A lone phenylalanine sits among the strand residues of this site, which also takes in several proline-rich loop segments. The target is a T6SS immunity protein Tdi1 C-terminal domain-containing protein from Micrococcales, possibly a single domain of it, and the binder is a 124-residue nanobody.

Target sequence: MVTFDRFTPHAPIAAETIEQFAEHAPAGAVEMWRDYGAGAVGSDQFVRVIDPARGRQMLDGSIPLPETVVPMFTTGLADVVVWAQSMFLLYTFRWGTLQFTRDLTLDELTERMQDPTILDEDFRRQPYPLAATRQGIPAHEECFGFVPLLALGGPNKVTHLQKMGLYEHIAVITQLAGAPRPTGYLFEDE

Starting nanobody: QVQLVESGGGLVQAGDSLRLACAASGIVDYILEAGWFRQAPGKEREYIARINDFSGKTYYADSVKGRYTISRDNAKNTAYLQMNSLKPEDTANYYCAANAFTYGRRTFEIRYYWGQGTQVTVSS

A model of the two together, with the target as the first chain:
């Protein structure tokens, strides 16, 4: 059962949307969507639970979206987590990488997404807290993006993060730098 | 289409070693993981070894840990299973398997491939 210690609601997810995605979603997703809706996880609101139908709409053209792919989370640094073929896929657009999970449930993933050490080490959250302190927490469909782009060789400096539209930023990265490349399994380095 | 072909099976004595090979042919975008299963007559299939194609990290079932070693030769697109200190209980049909991943801007598919198997028989 998915449980968030702290959750900031954004909007409910319609029952019709939940029914539409139930067949393809990981176990526990229907309950998570009903219990929490779309919103932000944790006091820093780095991880966001998203409406999967909105996610598919807005990510169209930026990542592959076969019918069975379920967008589930974003981050304040424009990462995206989808469920596909019994795996979670983490797109880290700023680095141009795609990572996969092995035998991980939604409960286990969401527990890890509430662990500060895991967020810093596996999701590379480090520049987000300072940017959020300086510029305010991004809204549900906003992120911090690097200008110039990290994916094109720009410096990894927190002072280069600017608050911007989440899905627009993802589209720009994928248009200029191409699709993220598979680089390994998430959490395998533990 | 990807085809996996095993070789190296045979009849050996208890305590002997064997090396199995699994050659992949065909068009492959990415291999995520390659591995070996075995199935003895009348028993369930057992996942005994796997190797992550990205990191090179390996996994072994307790039944074979310390005796078997999985490796890859990327230049030949071939996975190997070195089996040492063989026991009669290791008698089985051995299958290689791989998850292959097709990924691009519009394409995402993970497919699972198995070989036809190679018999290993360990006599007392």
């Amino acid at each position: 059962m998915v449980t968030f210690d702290r959750f900031t609601p954004h909007a409910p997810i319609a029952a019709e949307t939940i029914e539409q995605f139930a067949e393809h979603a990981p176990a526990g997703a229907v309950e998570m969507w009903r219990d929490y809706g779309a919103g932000a996880v944790g006091s820093d609101q780095f991880v966001r639970v998203i409406d999967p139908a909105r996610g598919r709409q807005m990510l169209d053209g930026s990542i592959p979206l076969p019918e069975t792919v379920v967008p589930m989370f974003t981050t304040g640094l424009a990462d995206v987590v989808v469920w596909a073929q019994s795996m979670f896929l983490l797109y880290t657009f700023r680095w141009g990488t795609l990572q996969f999970t092995r035998d991980l449930t939604l409960d286990e993933l969401t527990e890890r997404m509430q662990d500060p050490t895991i967020l810093d080490e596996d999701f590379r959250r480090q520049p987000y807290p300072l940017a959020a302190t300086r510029q305010g927490i991004p809204a549900h469909e906003e992120c911090f993006g690097f200008v110039p782009l990290l994916a094109l060789g720009g410096p990894n400096k927190v002072t280069h993060l600017q608050k911007m539209g989440l899905y627009e930023h993802i589209a720009v990265i994928t248009q200029l730098a191409g699709a993220p490349r598979p680089t390994g399994y998430l959490f395998e380095d533990e | 289409q990807v085809q996996l072909v095993e070789s190296g099976g045979g009849l050996v004595q208890a305590g002997d070693s064997l090396r199995l090979a699994c050659a992949a042919s065909g068009i492959v975008d990415y291999i995520l993981e390659a591995g070996w299963f075995r199935q003895a007559p009348g028993k369930e299939r057992e996942y005994i070894a796997r190797i992550n194609d990205f990191s090179g990290k390996t996994y072994y079932a307790d039944s074979v840990k310390g005796r078997y070693t999985i490796s890859r030769d990327n230049a030949k697109n071939t996975a190997y299973l070195q089996m040492n200190s063989l026991k009669p209980e290791d008698t089985a049909n051995y299958y290689c398997a791989a998850n292959a991943f097709t990924y691009g801007r519009r394409t995402f598919e993970i497919r699972y491939y198995w070989g036809q198997g190679t018999q290993v028989t360990v006599s007392s």

All structures here are modelled, and every effect on binding is a computed estimate that no experiment has tested. Residues are numbered sequentially along each chain, not by an antibody scheme. Each round mutates the nanobody, starting from the best design so far.

## Round 1: F108R and I110T

The CDR3 pair F108R and I110T is evaluated first, and the result is predicted to bind more loosely than the starting design. Two hydrophobic side chains become charged or polar, which may remove useful nonpolar surface. Neither design settles into a reliable pose, so there are no contacts to confirm this. Both mutations are dropped.

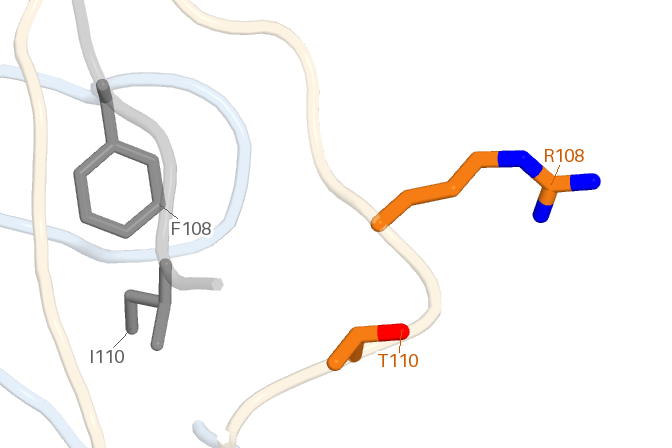
F108R and I110T are shown with the old binder laid onto the new pose, old side chains in gray and new in orange, while target residues, blue in these close-ups, are too distant to appear. The close-ups each come from a single predicted structure, whose polar contacts are dashed; a bond that most other predictions lack is treated as absent in the text.

## Round 2: R50E

With R50E in CDR2, the predicted grip on the target loosens. The mutation reverses a charge, but the nanobody's placement is uncertain both before and after, so the cause is unclear. The arginine stays.

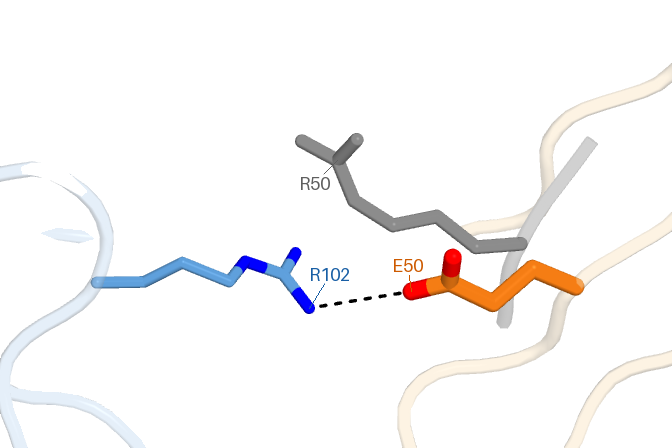
R50E is shown with target R102.

## Round 3: T107S

What T107S does to predicted binding is improve it, and this variant becomes the best design so far. The nanobody now adopts a well-defined pose, with S107 in CDR3 grazing target P64 and P66. Serine keeps the hydroxyl of threonine and sheds its methyl group. Since the direct contact is so light, the benefit may come from letting the loop settle more easily beside the prolines.

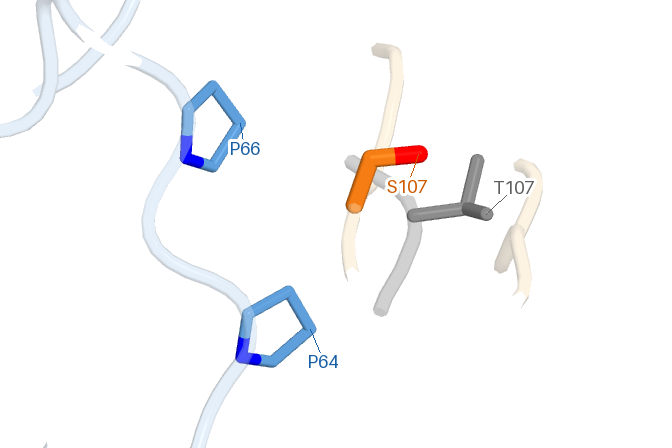
T107S is shown with target P64 and P66.

## Round 4: F101Y

F101Y is next, and it gives a looser predicted binder than the best design so far. Binder F101, in CDR3, rests against target L98, F100 and P182, whereas the tyrosine variant can no longer be placed reliably. That patch is nonpolar, and an added hydroxyl is probably costly to bury there. The phenylalanine stays.

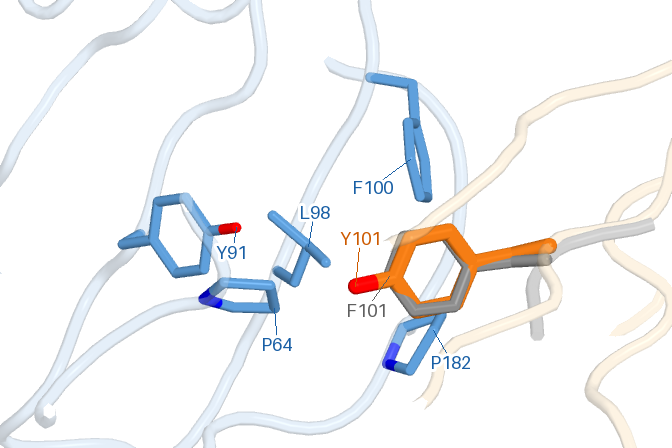
F101Y is shown with target P64, Y91, L98, F100 and P182.

## Round 5: D53G

The modelled grip of the D53G variant tightens, and the mutation is carried forward. Neither residue at this CDR2 position holds a lasting contact with the target. Elsewhere, binder Y59 gains a hydrogen bond to target E188 and binder I110 settles against target L89, while binder Y30 leaves target R181. The effect appears indirect: glycine may free the loop's backbone, or losing a negative charge may ease the approach to the target's acidic tail.

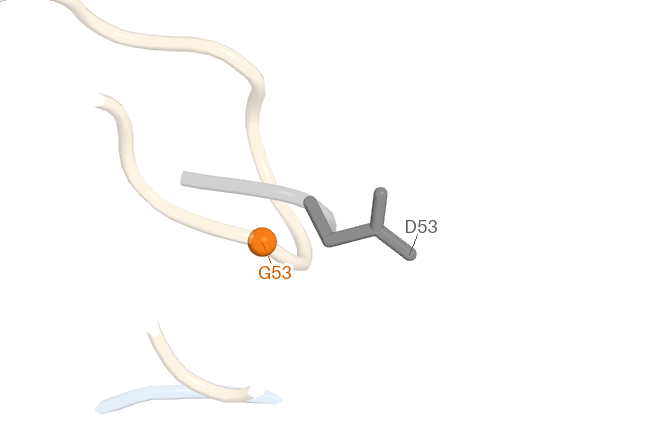
D53G is shown with no target residue near enough to draw.

## Round 6: E109Y

What E109Y does to predicted binding is reduce it, so it is set aside. This CDR3 position only brushes target Q85 with either side chain. The losses appear in CDR2, where R50 stops packing against target R102, and N52 and Y59 lose their hydrogen bonds to target E188. The ring seems to shift the pose without earning new packing of its own.

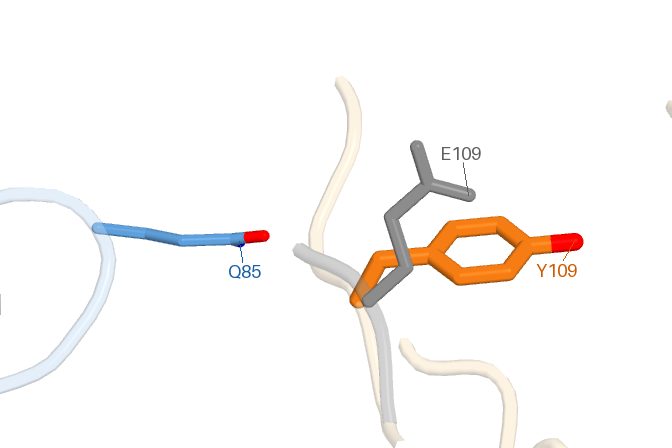
E109Y is shown with target Q85.

## Round 7: Y59F

Y59F, in CDR2, yields a design expected to bind more loosely, and it is not kept. Removing the hydroxyl ends the hydrogen bond to target E188 and leaves only a glancing contact. Binder F108 also comes off target P66, and binder I110 off target L89, so the cost cannot be assigned to the hydrogen bond alone.

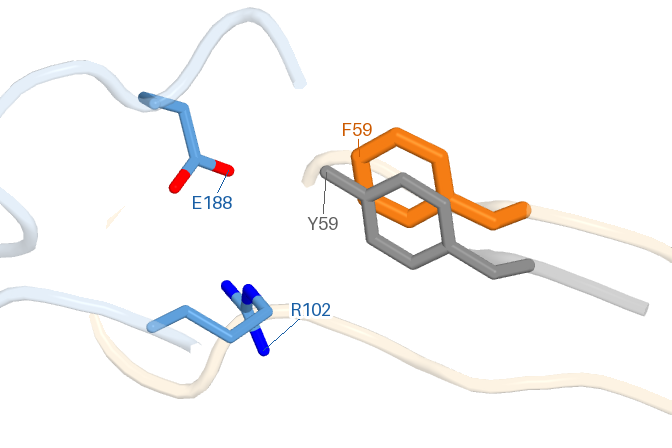
Y59F is shown with target R102 and E188.

## Round 8: N52H

The predicted grip of the N52H variant loosens sharply. In CDR2, N52 hydrogen bonds to target E188, while the histidine lies against target Y185 instead. Binder Y59 also loses its bond to target E188, and binder F108 its packing against target P66. The larger ring plausibly finds room only by displacing other parts of the interface. The asparagine stays.

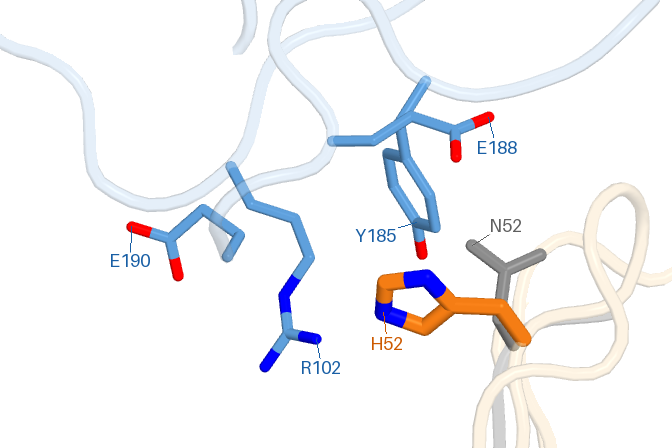
N52H is shown with target R102, Y185, E188 and E190.

## Round 9: K57N

K57N does essentially nothing to predicted binding and is not adopted. Either side chain at this CDR2 position only skims target D189 and E190, suggesting that the positive charge adds little. Binder R50 loses its packing against target R102, and binder N52 and Y59 their bonds to target E188. The same losses accompany E109Y, so by themselves they do not explain that round's decline.

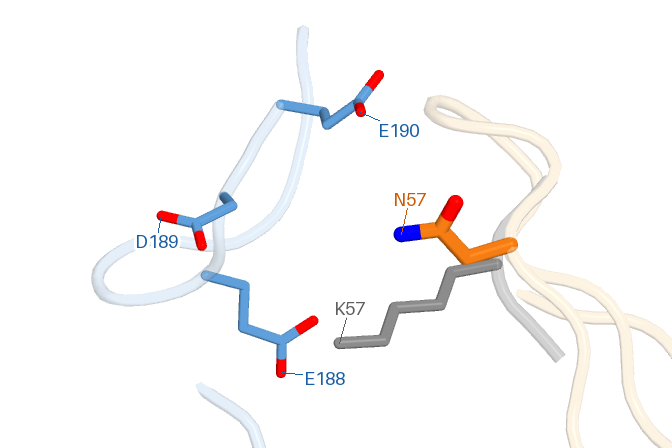
K57N is shown with target E188, D189 and E190.

## Round 10: G104Y and R106K

G104Y and R106K are evaluated together in CDR3, and the result is predicted to bind about as tightly as the best design so far. Binder position 104 makes no persistent contact either way. Binder R106 has a salt bridge to target D60, which lysine trades for a light touch on target P64 and L65. Binder R50 and Y59 again lose their contacts with target R102 and E188, respectively. The salt bridge looks dispensable, although the mutations could be offsetting each other. The pair is not adopted.

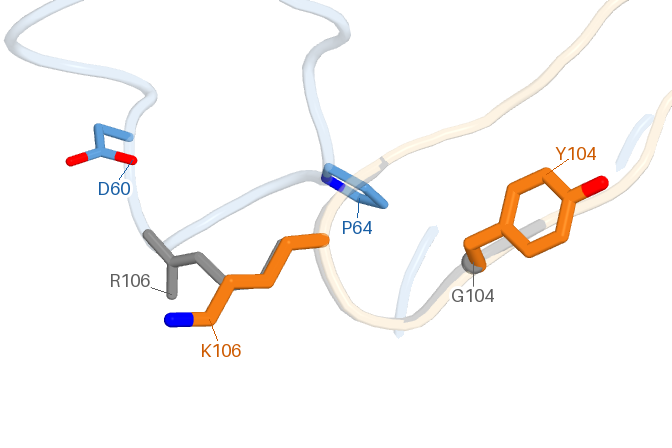
G104Y and R106K are shown with target D60 and P64.

## Round 11: Y59E

The computed grip of the Y59E variant neither tightens nor loosens appreciably, and the tyrosine stays. Glutamate gives up the hydrogen bond to target E188 and finds no stable partner, while binder R50 comes away from target R102. That bond therefore seems unnecessary, and the cost of Y59F more likely reflects its accompanying loss of CDR3 packing.

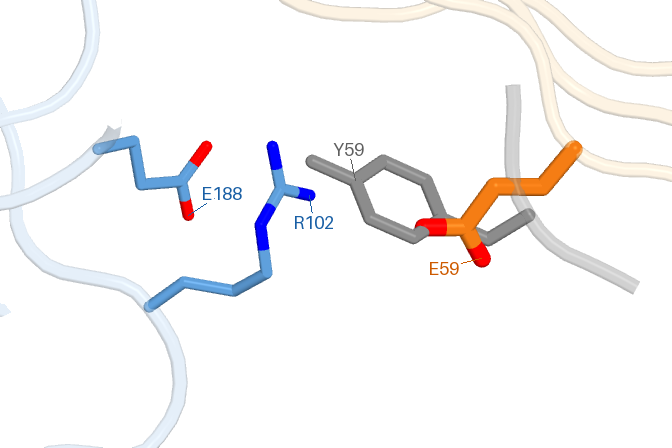
Y59E is shown with target R102 and E188.

## Round 12: V28I and R106K

What V28I and R106K together do to predicted binding is improve it, and both are carried forward. Position 28 in CDR1 has no sustained target contact with either residue. Binder K106 again gives up the salt bridge to target D60 and grazes target P64 and L65. Binder Y59 loses its bond to target E188, and binder I110 its packing against target F100. These contacts do not explain the gain, and neither mutation is tested alone, so the credit belongs to the pair.

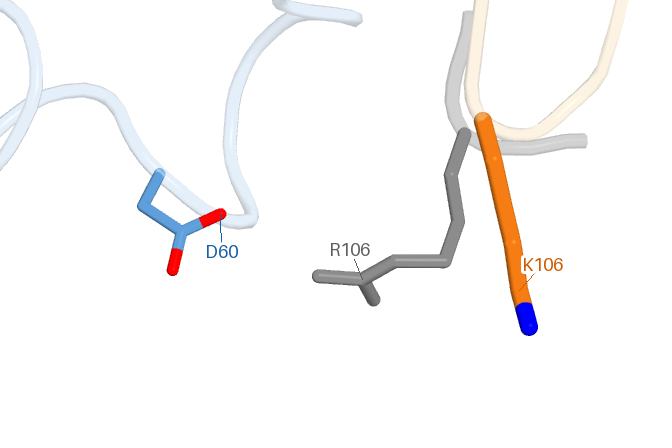
R106K is shown with target D60.

## Round 13: N99H

N99H, at the start of CDR3, makes a looser predicted binder than the best design so far and is dropped. Asparagine scarcely reaches target M87, while histidine presses against it, and binder Y103 loses its packing against target P182. The added bulk may unsettle the loop, though the contacts leave the cause uncertain.

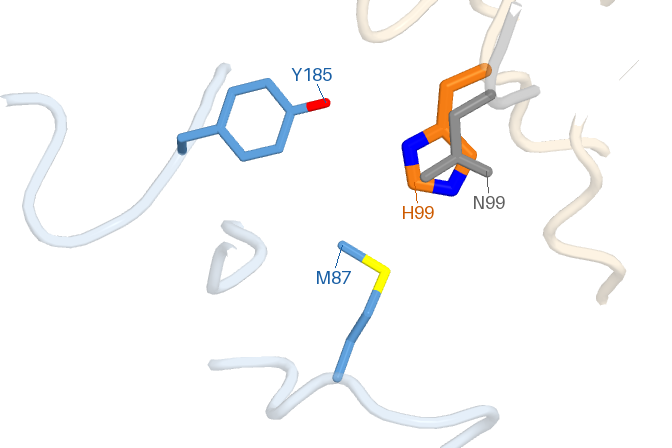
N99H is shown with target M87 and Y185.

## Round 14: Y30H and F101Y

With Y30H and F101Y combined, the predicted grip loosens, and neither is kept. H30 in CDR1 still meets target P182, and Y101 in CDR3 still covers target L98, F100 and P182. Binder K57 gains packing against target E190, and binder I110 against target F100. However, binder Y103 loses both its hydrogen bond to the backbone of target P180 and its contact with target P182. Round 4 makes F101Y the likelier cause.

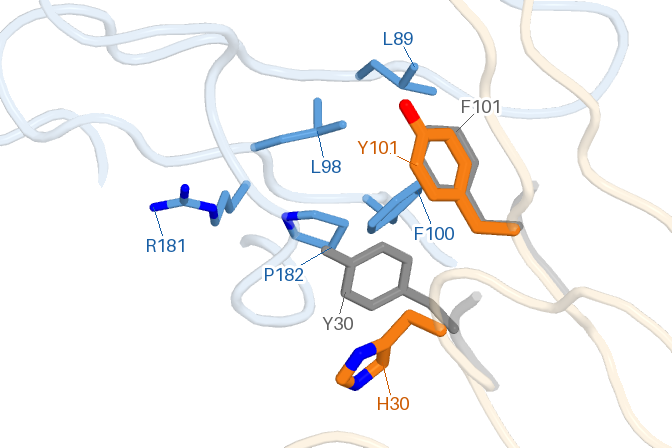
Y30H and F101Y are shown with target L89, L98, F100, R181 and P182.

## Round 15: E33D

E33D, in CDR1, leaves predicted binding essentially unchanged, so the glutamate stays. The shorter acid preserves the salt bridge to target R102 and adds a hydrogen bond and packing with target Y185. Binder L32 gains packing against that tyrosine while binder N52 loses it. Either acid appears to serve, and the extra contacts bring no clear net benefit.

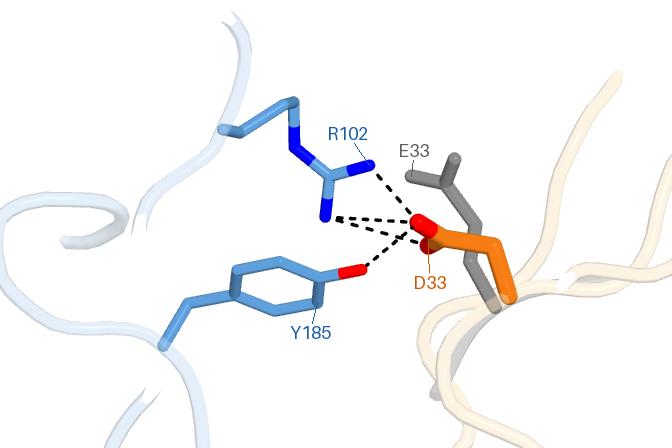
E33D is shown with target R102 and Y185.

## Round 16: L32F and K57A

L32F and K57A are evaluated together, and the resulting nanobody is predicted to bind far more loosely. Beforehand, L32 in CDR1 sits against target F100 and its backbone hydrogen bonds to target Y185, while K57 in CDR2 merely brushes target D189. Afterward, no dependable pose remains. Crowding by the larger phenylalanine is the likelier explanation, given that K57N is tolerated, but neither mutation is isolated. Both are dropped.

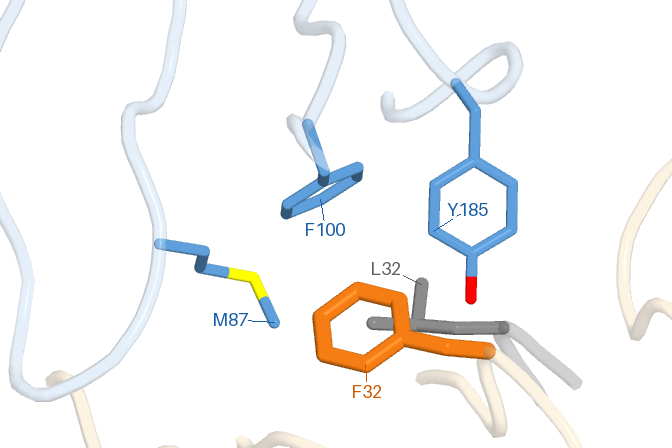
L32F is shown with target M87, F100 and Y185.

## Round 17: Y30H

With Y30H alone, the modelled grip stays about the same, and the tyrosine is retained. Either ring lies against target P182. Binder I110 gains packing against target F100, while binder Y103 loses it against target P182. This points further toward F101Y as the liability in round 14, perhaps through the loss of Y103's hydrogen bond to the target backbone.

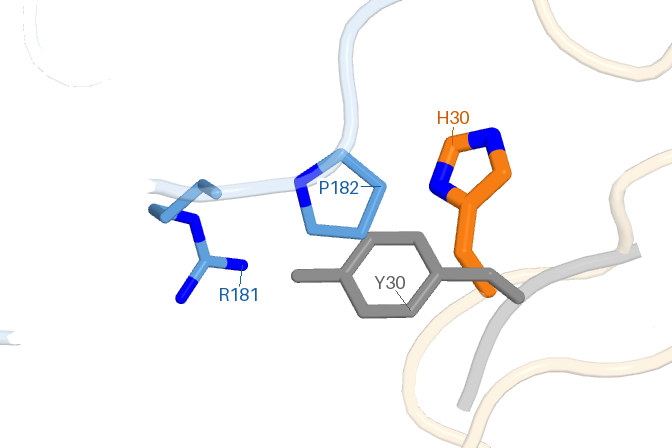
Y30H is shown with target R181 and P182.

## The resulting design

The best design overall comes from round 12 and carries V28I, D53G, R106K and T107S. It is predicted to bind far better than the start, with a confidently modelled interface. None of these mutations makes a substantial target contact, so they may act by helping other residues into position.

Final nanobody: QVQLVESGGGLVQAGDSLRLACAASGIIDYILEAGWFRQAPGKEREYIARINGFSGKTYYADSVKGRYTISRDNAKNTAYLQMNSLKPEDTANYYCAANAFTYGRKSFEIRYYWGQGTQVTVSS

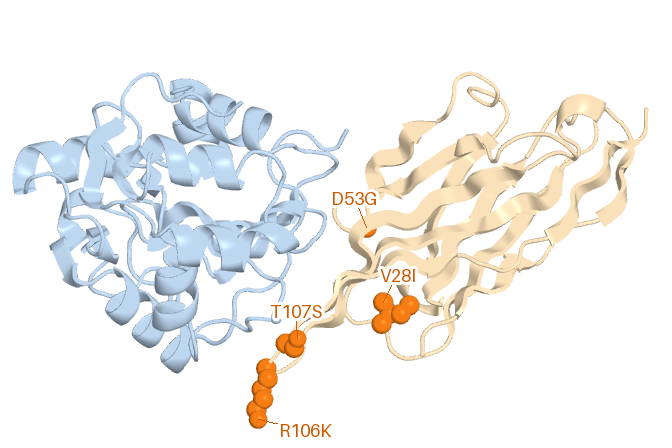
The whole final complex is shown with the target in pale blue, the binder in pale orange and the side chains that differ from the start as orange spheres.

## What the target wants

The predictions favor aromatic and aliphatic side chains across the target's nonpolar strands and prolines. Target F100 is met by binder L32, F54 and F101, and target P182 by binder Y30, F54, F101 and Y103. Binder F108 covers target P64, P66, V69, A84 and L89, and binder I110 rests on target M87. Within this set, the modelled preferences are phenylalanine at 101, probably leucine at 32, and hydrophobic residues at 108 and 110, while position 30 accepts tyrosine or histidine. Binder F54 and Y103 are never mutated, so their importance is inferred from contacts alone.

The polar anchors are an acid of either length at binder position 33 facing target R102, the binder L32 backbone bonded to target Y185, and binder Y103 bonded to the backbone of target P180. Hydrogen bonds to target E188 and the salt bridge to target D60 appear expendable. Binder R50 sits near the like-charged target R102, yet R50E is predicted to weaken binding, albeit in a design without a settled pose.

Around these contacts, the predictions favor glycine at binder position 53, serine at 107, and I28 paired with K106. They disfavor histidine at 52 or 99, tyrosine at 101 or 109, phenylalanine at 59, and the combinations of F108R with I110T and L32F with K57A.